# Side-chain swaps in a nanobody modelled against ribonuclease VapC

The nanobody covered a mostly helical surface of ribonuclease VapC from Verrucomicrobiota, where tryptophans and aliphatic side chains lay among charged residues, with a short loop at one edge.

Target sequence: MPAFLLDTNVLSEIRKGPSRAQPEVWQWWLAMKDQPLFLSVMTLGEIRKGIDRIASRDQPQALLLERWLEEVKESFKAQLIDITPAIAERWGRLQAIRVLPEVDALLASTALHHDLTLVTRNEVDFDGLGVRVLNPFLKG

Starting nanobody sequence: QVQLVESGGGLVQAGGSLRLSCAASGSDISFYNAGWYRQAPGKQRELVAAIDPEGDINYADSVKGRFTLSRDNAKNTVYLQMNSLKPEDTAVYYCNVYFIRDYWGQGTQVTVSS

Structure prediction before any mutation:
């Protein structure tokens, strides 16, 4: 069975639900939600950053996102992948051959280390790195 | 853990109305996507209507204008008002609350006679 590592953009789109999510992503989610799904701990950090950036300006939305973050942590539990020394070294090797944003490189390194398919909107950014990539935002 | 209890199903003549209720416990459903799905014999379960945490509602095309989804946050309850019912609406209706994990009610039978 294939196993998937979701990036923050994919997870954020799924949160929107059937009323607001892009139809292609929502259909992909319906087909895949019972498969092995993983998150990097860096995704928790990106969500926390987003919450804290809006907390003083949009408290109702920040509260919604706080509850969502709690549910994400509970739903994934053992499926939250730490940045281990092995993943950090793989990250260093990857950055030596291709300059990527730091979080993207960590996601690719995590996926490679655990033999996961990276689910992302930015599939082209990972070409040639040996990581399997799936883009559920594509029509079709 | 979220627990969902549905009520309000039954037998009704075509053109009639029913109101389904889904009372939730264990979590505040206003923070999740909540709604109703239905499954007719021999068919796949399909979305009827859902409301997201921001309050946006999505209806299946087959029920637009006839069904109204609402949420009462004080009672932690989601309602489906079904008007102008047709025999094609006959199905088991399931309450759903979700994000990564789906929570489902037991289902309530709606039967619309011609």
């Amino acid at each position: 069975m294939p196993a998937f590592l979701l990036d923050t953009n994919v997870l954020s789109e799924i949160r929107k639900g059937p009323s607001r999510a892009q139809p292609e992503v929502w259909q992909w989610w319906l087909a895949m939600k019972d498969q092995p799904l993983f998150l990097s701990v860096m995704t928790l950090g990106e969500i926390r950053k987003g919450i804290d950036r809006i907390a003083s300006r949009d408290q109702p939305q920040a509260l919604l996102l706080e509850r969502w973050l709690e549910e994400v942590k509970e739903s994934f539990k053992a499926q939250l992948i730490d940045i281990t020394p092995a993943i950090a070294e793989r990250w260093g090797r990857l950055q030596a051959i291709r300059v990527l944003p730091e979080v993207d490189a960590l996601l690719a390194s995590t996926a490679l280390h655990h033999d996961l398919t990276l689910v992302t909107r930015n599939e082209v950014d990972f070409d040639g790195l040996g990581v399997r990539v799936l883009n559920p935002f594509l029509k079709g | 853990q979220v627990q969902l209890v549905e009520s309000g199903g039954g037998l009704v003549q075509a053109g009639g109305s029913l109101r389904l209720s889904c009372a939730a416990s264990g979590s505040d459903i206003s923070f999740y996507n909540a709604g109703w799905y239905r499954q007719a014999p021999g068919k796949q379960r399909e979305l009827v209507a859902a409301i997201d945490p921001e309050g946006d509602i999505n209806y299946a095309d087959s029920v637009k204008g006839r069904f109204t989804l609402s949420r009462d946050n004080a009672k932690n309850t989601v309602y489906l008002q079904m008007n102008s019912l047709k025999p094609e609406d006959t199905a088991v209706y399931y309450c759903n609350v979700y994000f990564i994990r789906d929570y489902w009610g037991q289902g309530t039978q709606v039967t619309v006679s011609s």

All structures and binding outcomes here are predictions from modelled interfaces, not measurements. Residues are numbered sequentially along each chain rather than by an antibody scheme. Every swap was made in the nanobody, and each variant was compared with its parent, the best design up to that point.

## 1. P53V, D56E and Y103L

In CDR2, P53 rested against the target's L64, and D56 formed a salt bridge with the target's R20. In CDR3, Y103 only grazed the target's E71. The variant was predicted to bind worse, and the starting design remained the parent. No reliable bound arrangement emerged, so the loss could not be traced to any one swap.

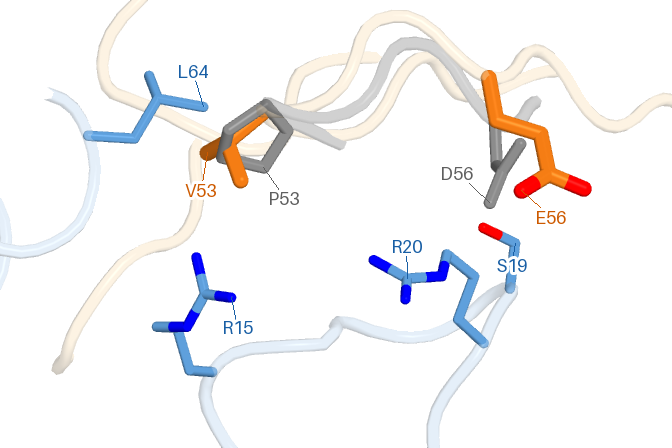
D56E and P53V near target R15, S19, R20 and L64, with old side chains in gray, new ones in orange and target residues in blue. Dashes in these pictures mark polar contacts in a single prediction; the text counts only contacts that most of the models share.

## 2. D52T and D102M

Both aspartates formed salt bridges, D52 in CDR2 with the target's R20 and D102 in CDR3 with its K33. Replacing them gave better predicted binding, and this variant became the parent.

T52 lay against R20, while M102 reached the target's W26 and L30. The nanobody's D56 lost its packing on R20, and its N58 lost a hydrogen bond to the backbone of target P18. New nonpolar contact may have outweighed the salt bridges, which often contribute little when exposed to water, but this variant did not separate the swaps.

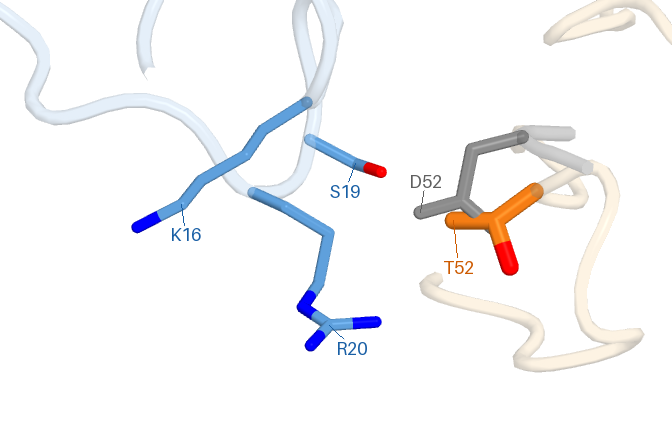
D52T beside target K16, S19 and R20.

## 3. I100T

I100 in CDR3 lay along the target's W68, E71, V72 and S75. With threonine there, predicted binding was essentially unchanged, and the parent was kept.

T100 retained E71 and V72, lost W68 and formed a hydrogen bond to S75, plausibly an even trade of nonpolar for polar contact. Elsewhere, N33 gained contact with target P18 and M102 with target K33, while Y98 lost a hydrogen bond to target W29.

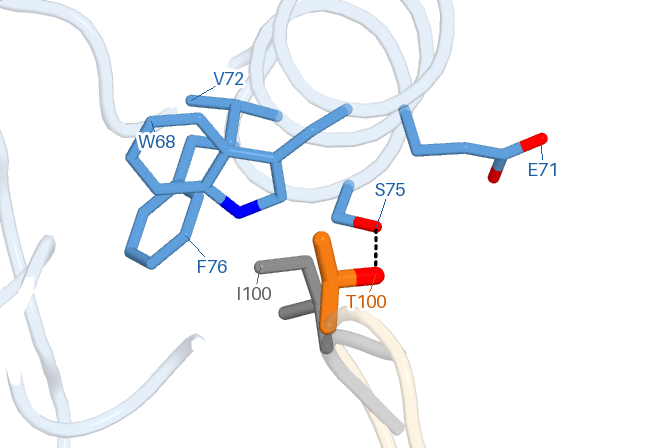
I100T among target W68, E71, V72, S75 and F76.

## 4. P53A, Y98F and I100T

P53 touched the target's L64, and I100 its helix from W68 to S75. Y98 in CDR3 sat among target I14, G17, W26 and W29, hydrogen bonding to W29 and the I14 backbone. This combination was predicted to bind better and was carried forward.

A53 kept L64, and T100 again bonded to S75. F98 occupied the same site without the hydrogen bonds and added target R15. The nanobody's Y32 also engaged target E71, and its F99 reached L64. Since I100T alone had been neutral, the gain probably involved one or both of the other swaps.

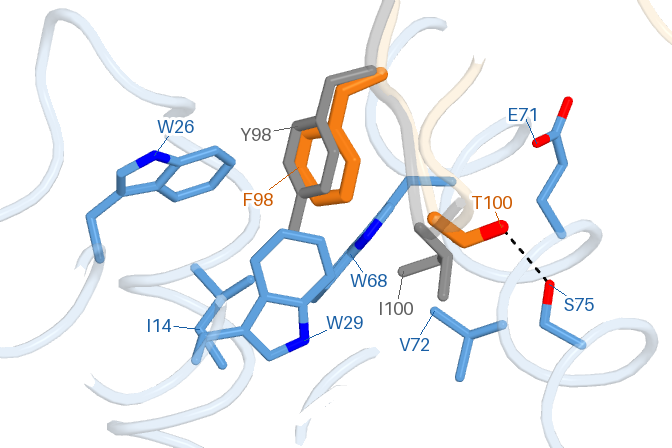
Y98F and I100T with target I14, W26, W29, W68, E71, V72 and S75.

## 5. F98Y

This swap restored the hydroxyl to a ring that contacted the target's I14, R15, G17, W26 and W29. Predicted binding was worse, so F98 stayed.

Y98 kept those neighbors and regained its bond to the I14 backbone, although Y32 no longer packed against target E71. The hydrogen bond may not have repaid the cost of removing a hydroxyl from water in a largely nonpolar site. The reversal supported Y98F as a contributor to the previous gain.

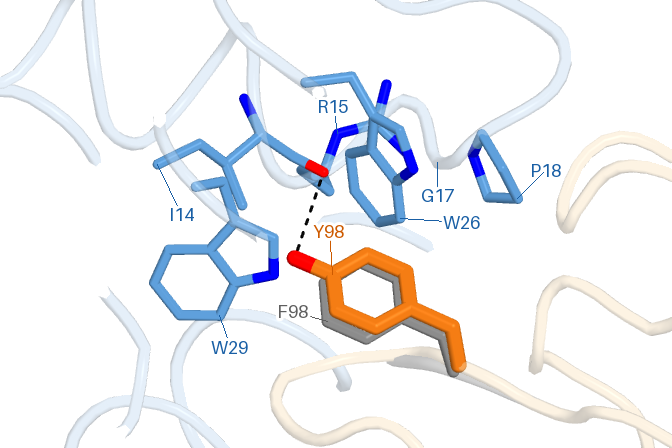
F98Y amid target I14, R15, G17, P18, W26 and W29.

## 6. N33S

N33 in CDR1 formed a hydrogen bond with the backbone of the target's R15. The serine variant was predicted to bind worse and was dropped. S33 only brushed target G17 and P18, and Y32 lost its packing against target E71. Serine was probably too short to reach the backbone as the amide had.

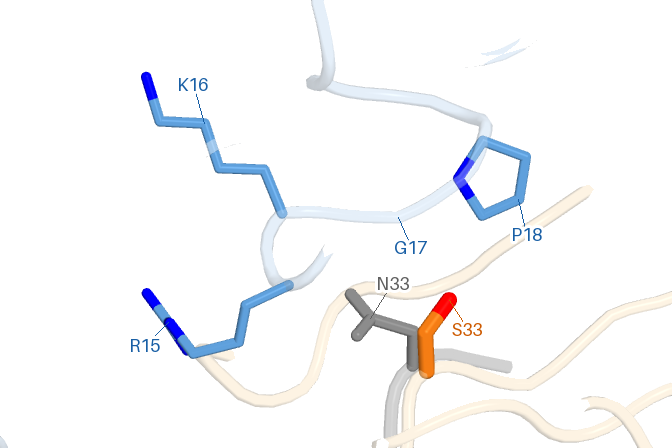
N33S next to target R15, K16, G17 and P18.

## 7. M102D

M102 lay on the target's W26, W29 and L30. Returning it to aspartate led to worse predicted binding, and methionine was retained.

D102 recovered the salt bridge with target K33 but left the hydrophobic patch. Covering that patch therefore appeared more valuable than pairing with the lysine, consistent with D102M having helped in variant 2.

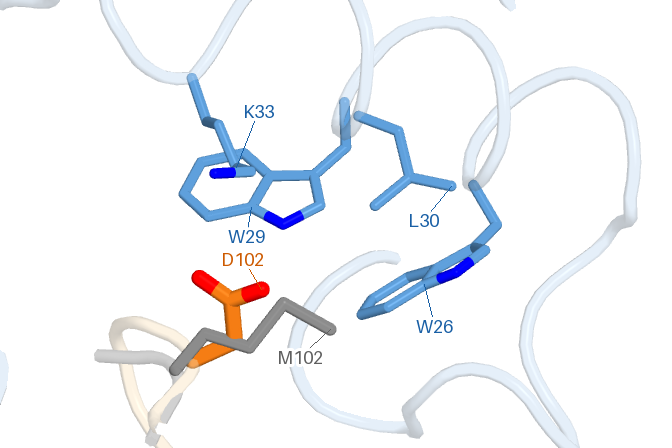
M102D with target W26, W29, L30 and K33.

## 8. Y32N and T100L

Y32 in CDR1 lay against the target's E71 and hydrogen bonded to it. T100 touched target E71 and V72 and bonded to S75. The pair of swaps was predicted to bind worse, leaving the parent in place.

N32 made no consistent contact, and L100 kept E71 and V72 without the hydrogen bond. F99 also lost target L64, and M102 lost target W29 and L30. Either swap could have unsettled CDR3.

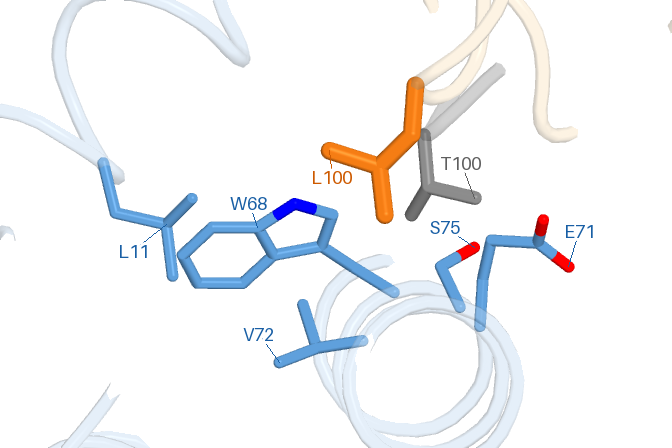
T100L near target L11, W68, E71, V72 and S75.

## 9. D56A and F99W

D56 paired with the target's R20, while F99 in CDR3 lay across its L64, R67, W68 and E71. Predicted binding was far worse, and neither swap was kept. The model gave no dependable placement for the nanobody. Removal of the salt bridge and crowding by the larger ring were both possible causes.

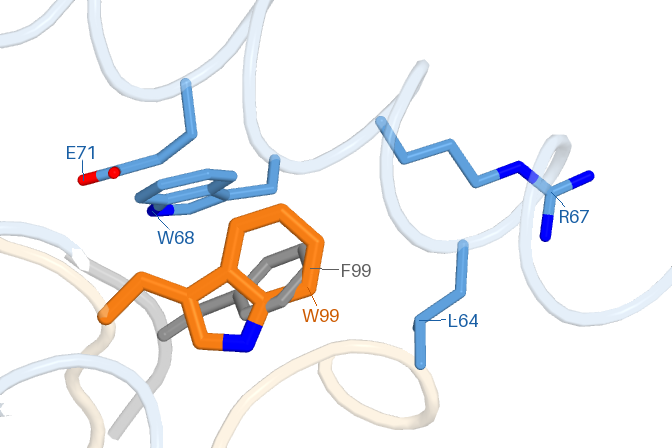
F99W facing target L64, R67, W68 and E71.

## 10. F98L

Leucine replaced the ring that spanned the target's I14, R15, G17, W26 and W29. The variant was predicted to bind far worse, and the parent stood.

L98 reached only the tryptophans. T52 also came away from target R20, and F99 from target L64. Hydrophobicity alone seemed insufficient here: the site probably needed the length and flat face of an aromatic ring.

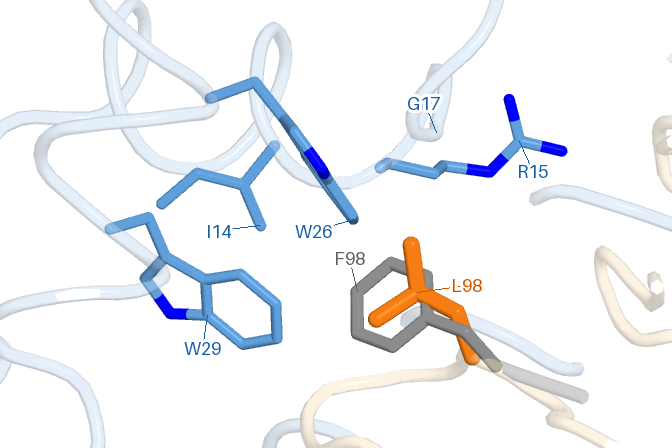
F98L among target I14, R15, G17, W26 and W29.

## 11. F31Y

F31 in CDR1 contacted the target's L63, L64 and R67. Tyrosine was predicted to bind about equally well and was not adopted. Y31 kept L64 and R67 but lost L63, suggesting that this position tolerated a hydroxyl without benefiting from it.

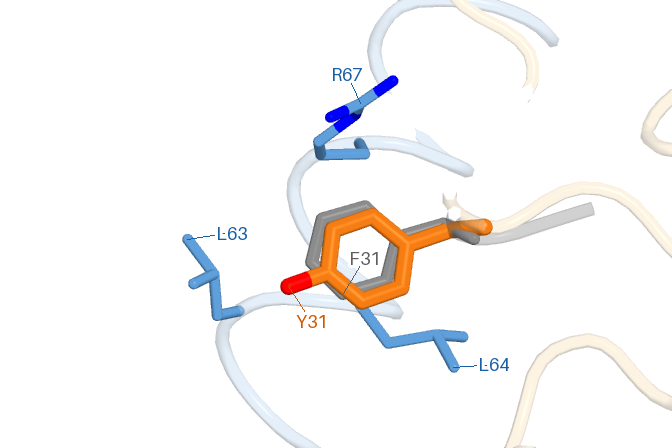
F31Y against target L63, L64 and R67.

## 12. N58S

N58 in CDR2 rested on S19 in the target's loop. With serine, the nanobody was predicted to bind better, and the variant became the new parent. S58 scarcely touched S19, and no new interaction appeared, so the contacts did not explain the gain.

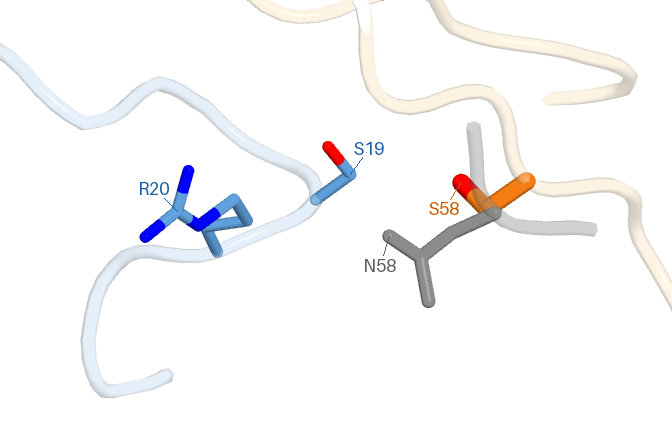
N58S beside target S19 and R20.

## 13. N33F

Phenylalanine replaced the amide that bonded to the backbone of the target's R15. Far worse binding was predicted, and N33 was retained.

F33 lay against target P18 but could not form the hydrogen bond, and F99 lost target L64. Both a smaller and a larger residue had now lost this bond and lowered predicted binding, suggesting a need for asparagine's reach and polarity.

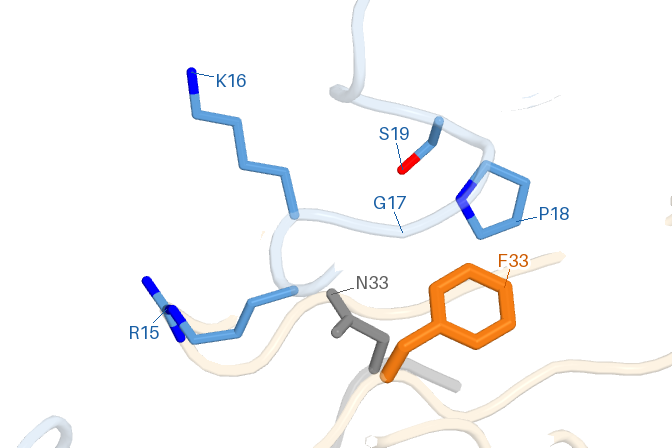
N33F along target R15, K16, G17, P18 and S19.

## 14. E54I, F98Y and R101Y

E54 in CDR2 formed a salt bridge with the target's R15, hydrogen bonded to its Q61 and touched its L64. F98 filled the site beside target W26 and W29, and R101 in CDR3 just reached target S75. Together, the swaps were predicted to bind far worse and were discarded.

The resulting complex was too uncertain for contacts to be read. F98Y had already been unfavorable alone, and removing E54's polar interactions may have added to the loss, although neither E54I nor R101Y was tested separately.

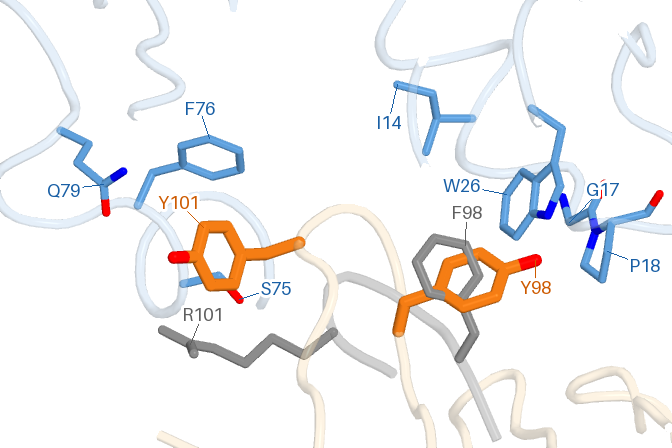
F98Y and R101Y with target I14, G17, P18, W26, S75, F76 and Q79.

## 15. F99M

F99 lay across the target's L64, R67, W68 and E71. The methionine variant was predicted to bind far better and replaced the parent.

M99 kept R67, W68 and E71 but released L64, and S27 in CDR1 gained a hydrogen bond to R67. Y32 lost its contacts with E71, and T52 lost target R20. A flexible side chain may have fitted the helix more easily than a rigid ring, though the contacts alone did not account for so large a gain.

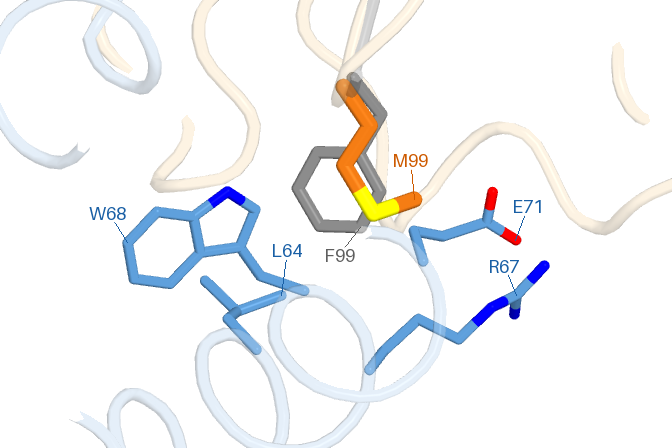
F99M against target L64, R67, W68 and E71.

## The final design

Variant 15 was the best overall, carrying D52T, P53A, N58S, Y98F, F99M, T100 in place of I100, and D102M. It had a confidently modelled interface and was predicted to bind far better than the starting nanobody.

Final sequence: QVQLVESGGGLVQAGGSLRLSCAASGSDISFYNAGWYRQAPGKQRELVAAITAEGDISYADSVKGRFTLSRDNAKNTVYLQMNSLKPEDTAVYYCNVFMTRMYWGQGTQVTVSS

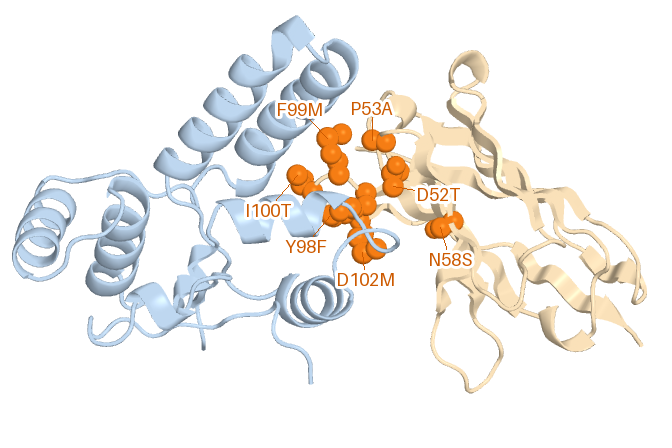
The final complex, with the target in pale blue, the nanobody in pale orange and side chains that differ from the start as orange spheres.

## What the target wants from a binder

The predictions favored an interface built around CDR3. They preferred phenylalanine at nanobody position 98, between target I14 and the W26/W29 pair, and methionine at 99, against target R67, W68 and E71. At 102, methionine covering target W29 and L30 outperformed a salt bridge to K33. Position 100 accepted threonine or isoleucine.

Around this core, the predictions favored asparagine at 33 for its bond to the target's R15 backbone, and serine over asparagine at 58. Either phenylalanine or tyrosine served at 31, against target L64 and R67. E54, paired with target R15 and Q61, appeared worth keeping, though it was never changed alone.

The clearest choices to avoid were leucine or tyrosine at 98, serine or phenylalanine at 33, and aspartate at 102. Tryptophan at 99 and replacements for D56 were doubtful, having appeared only in combinations with worse predicted binding.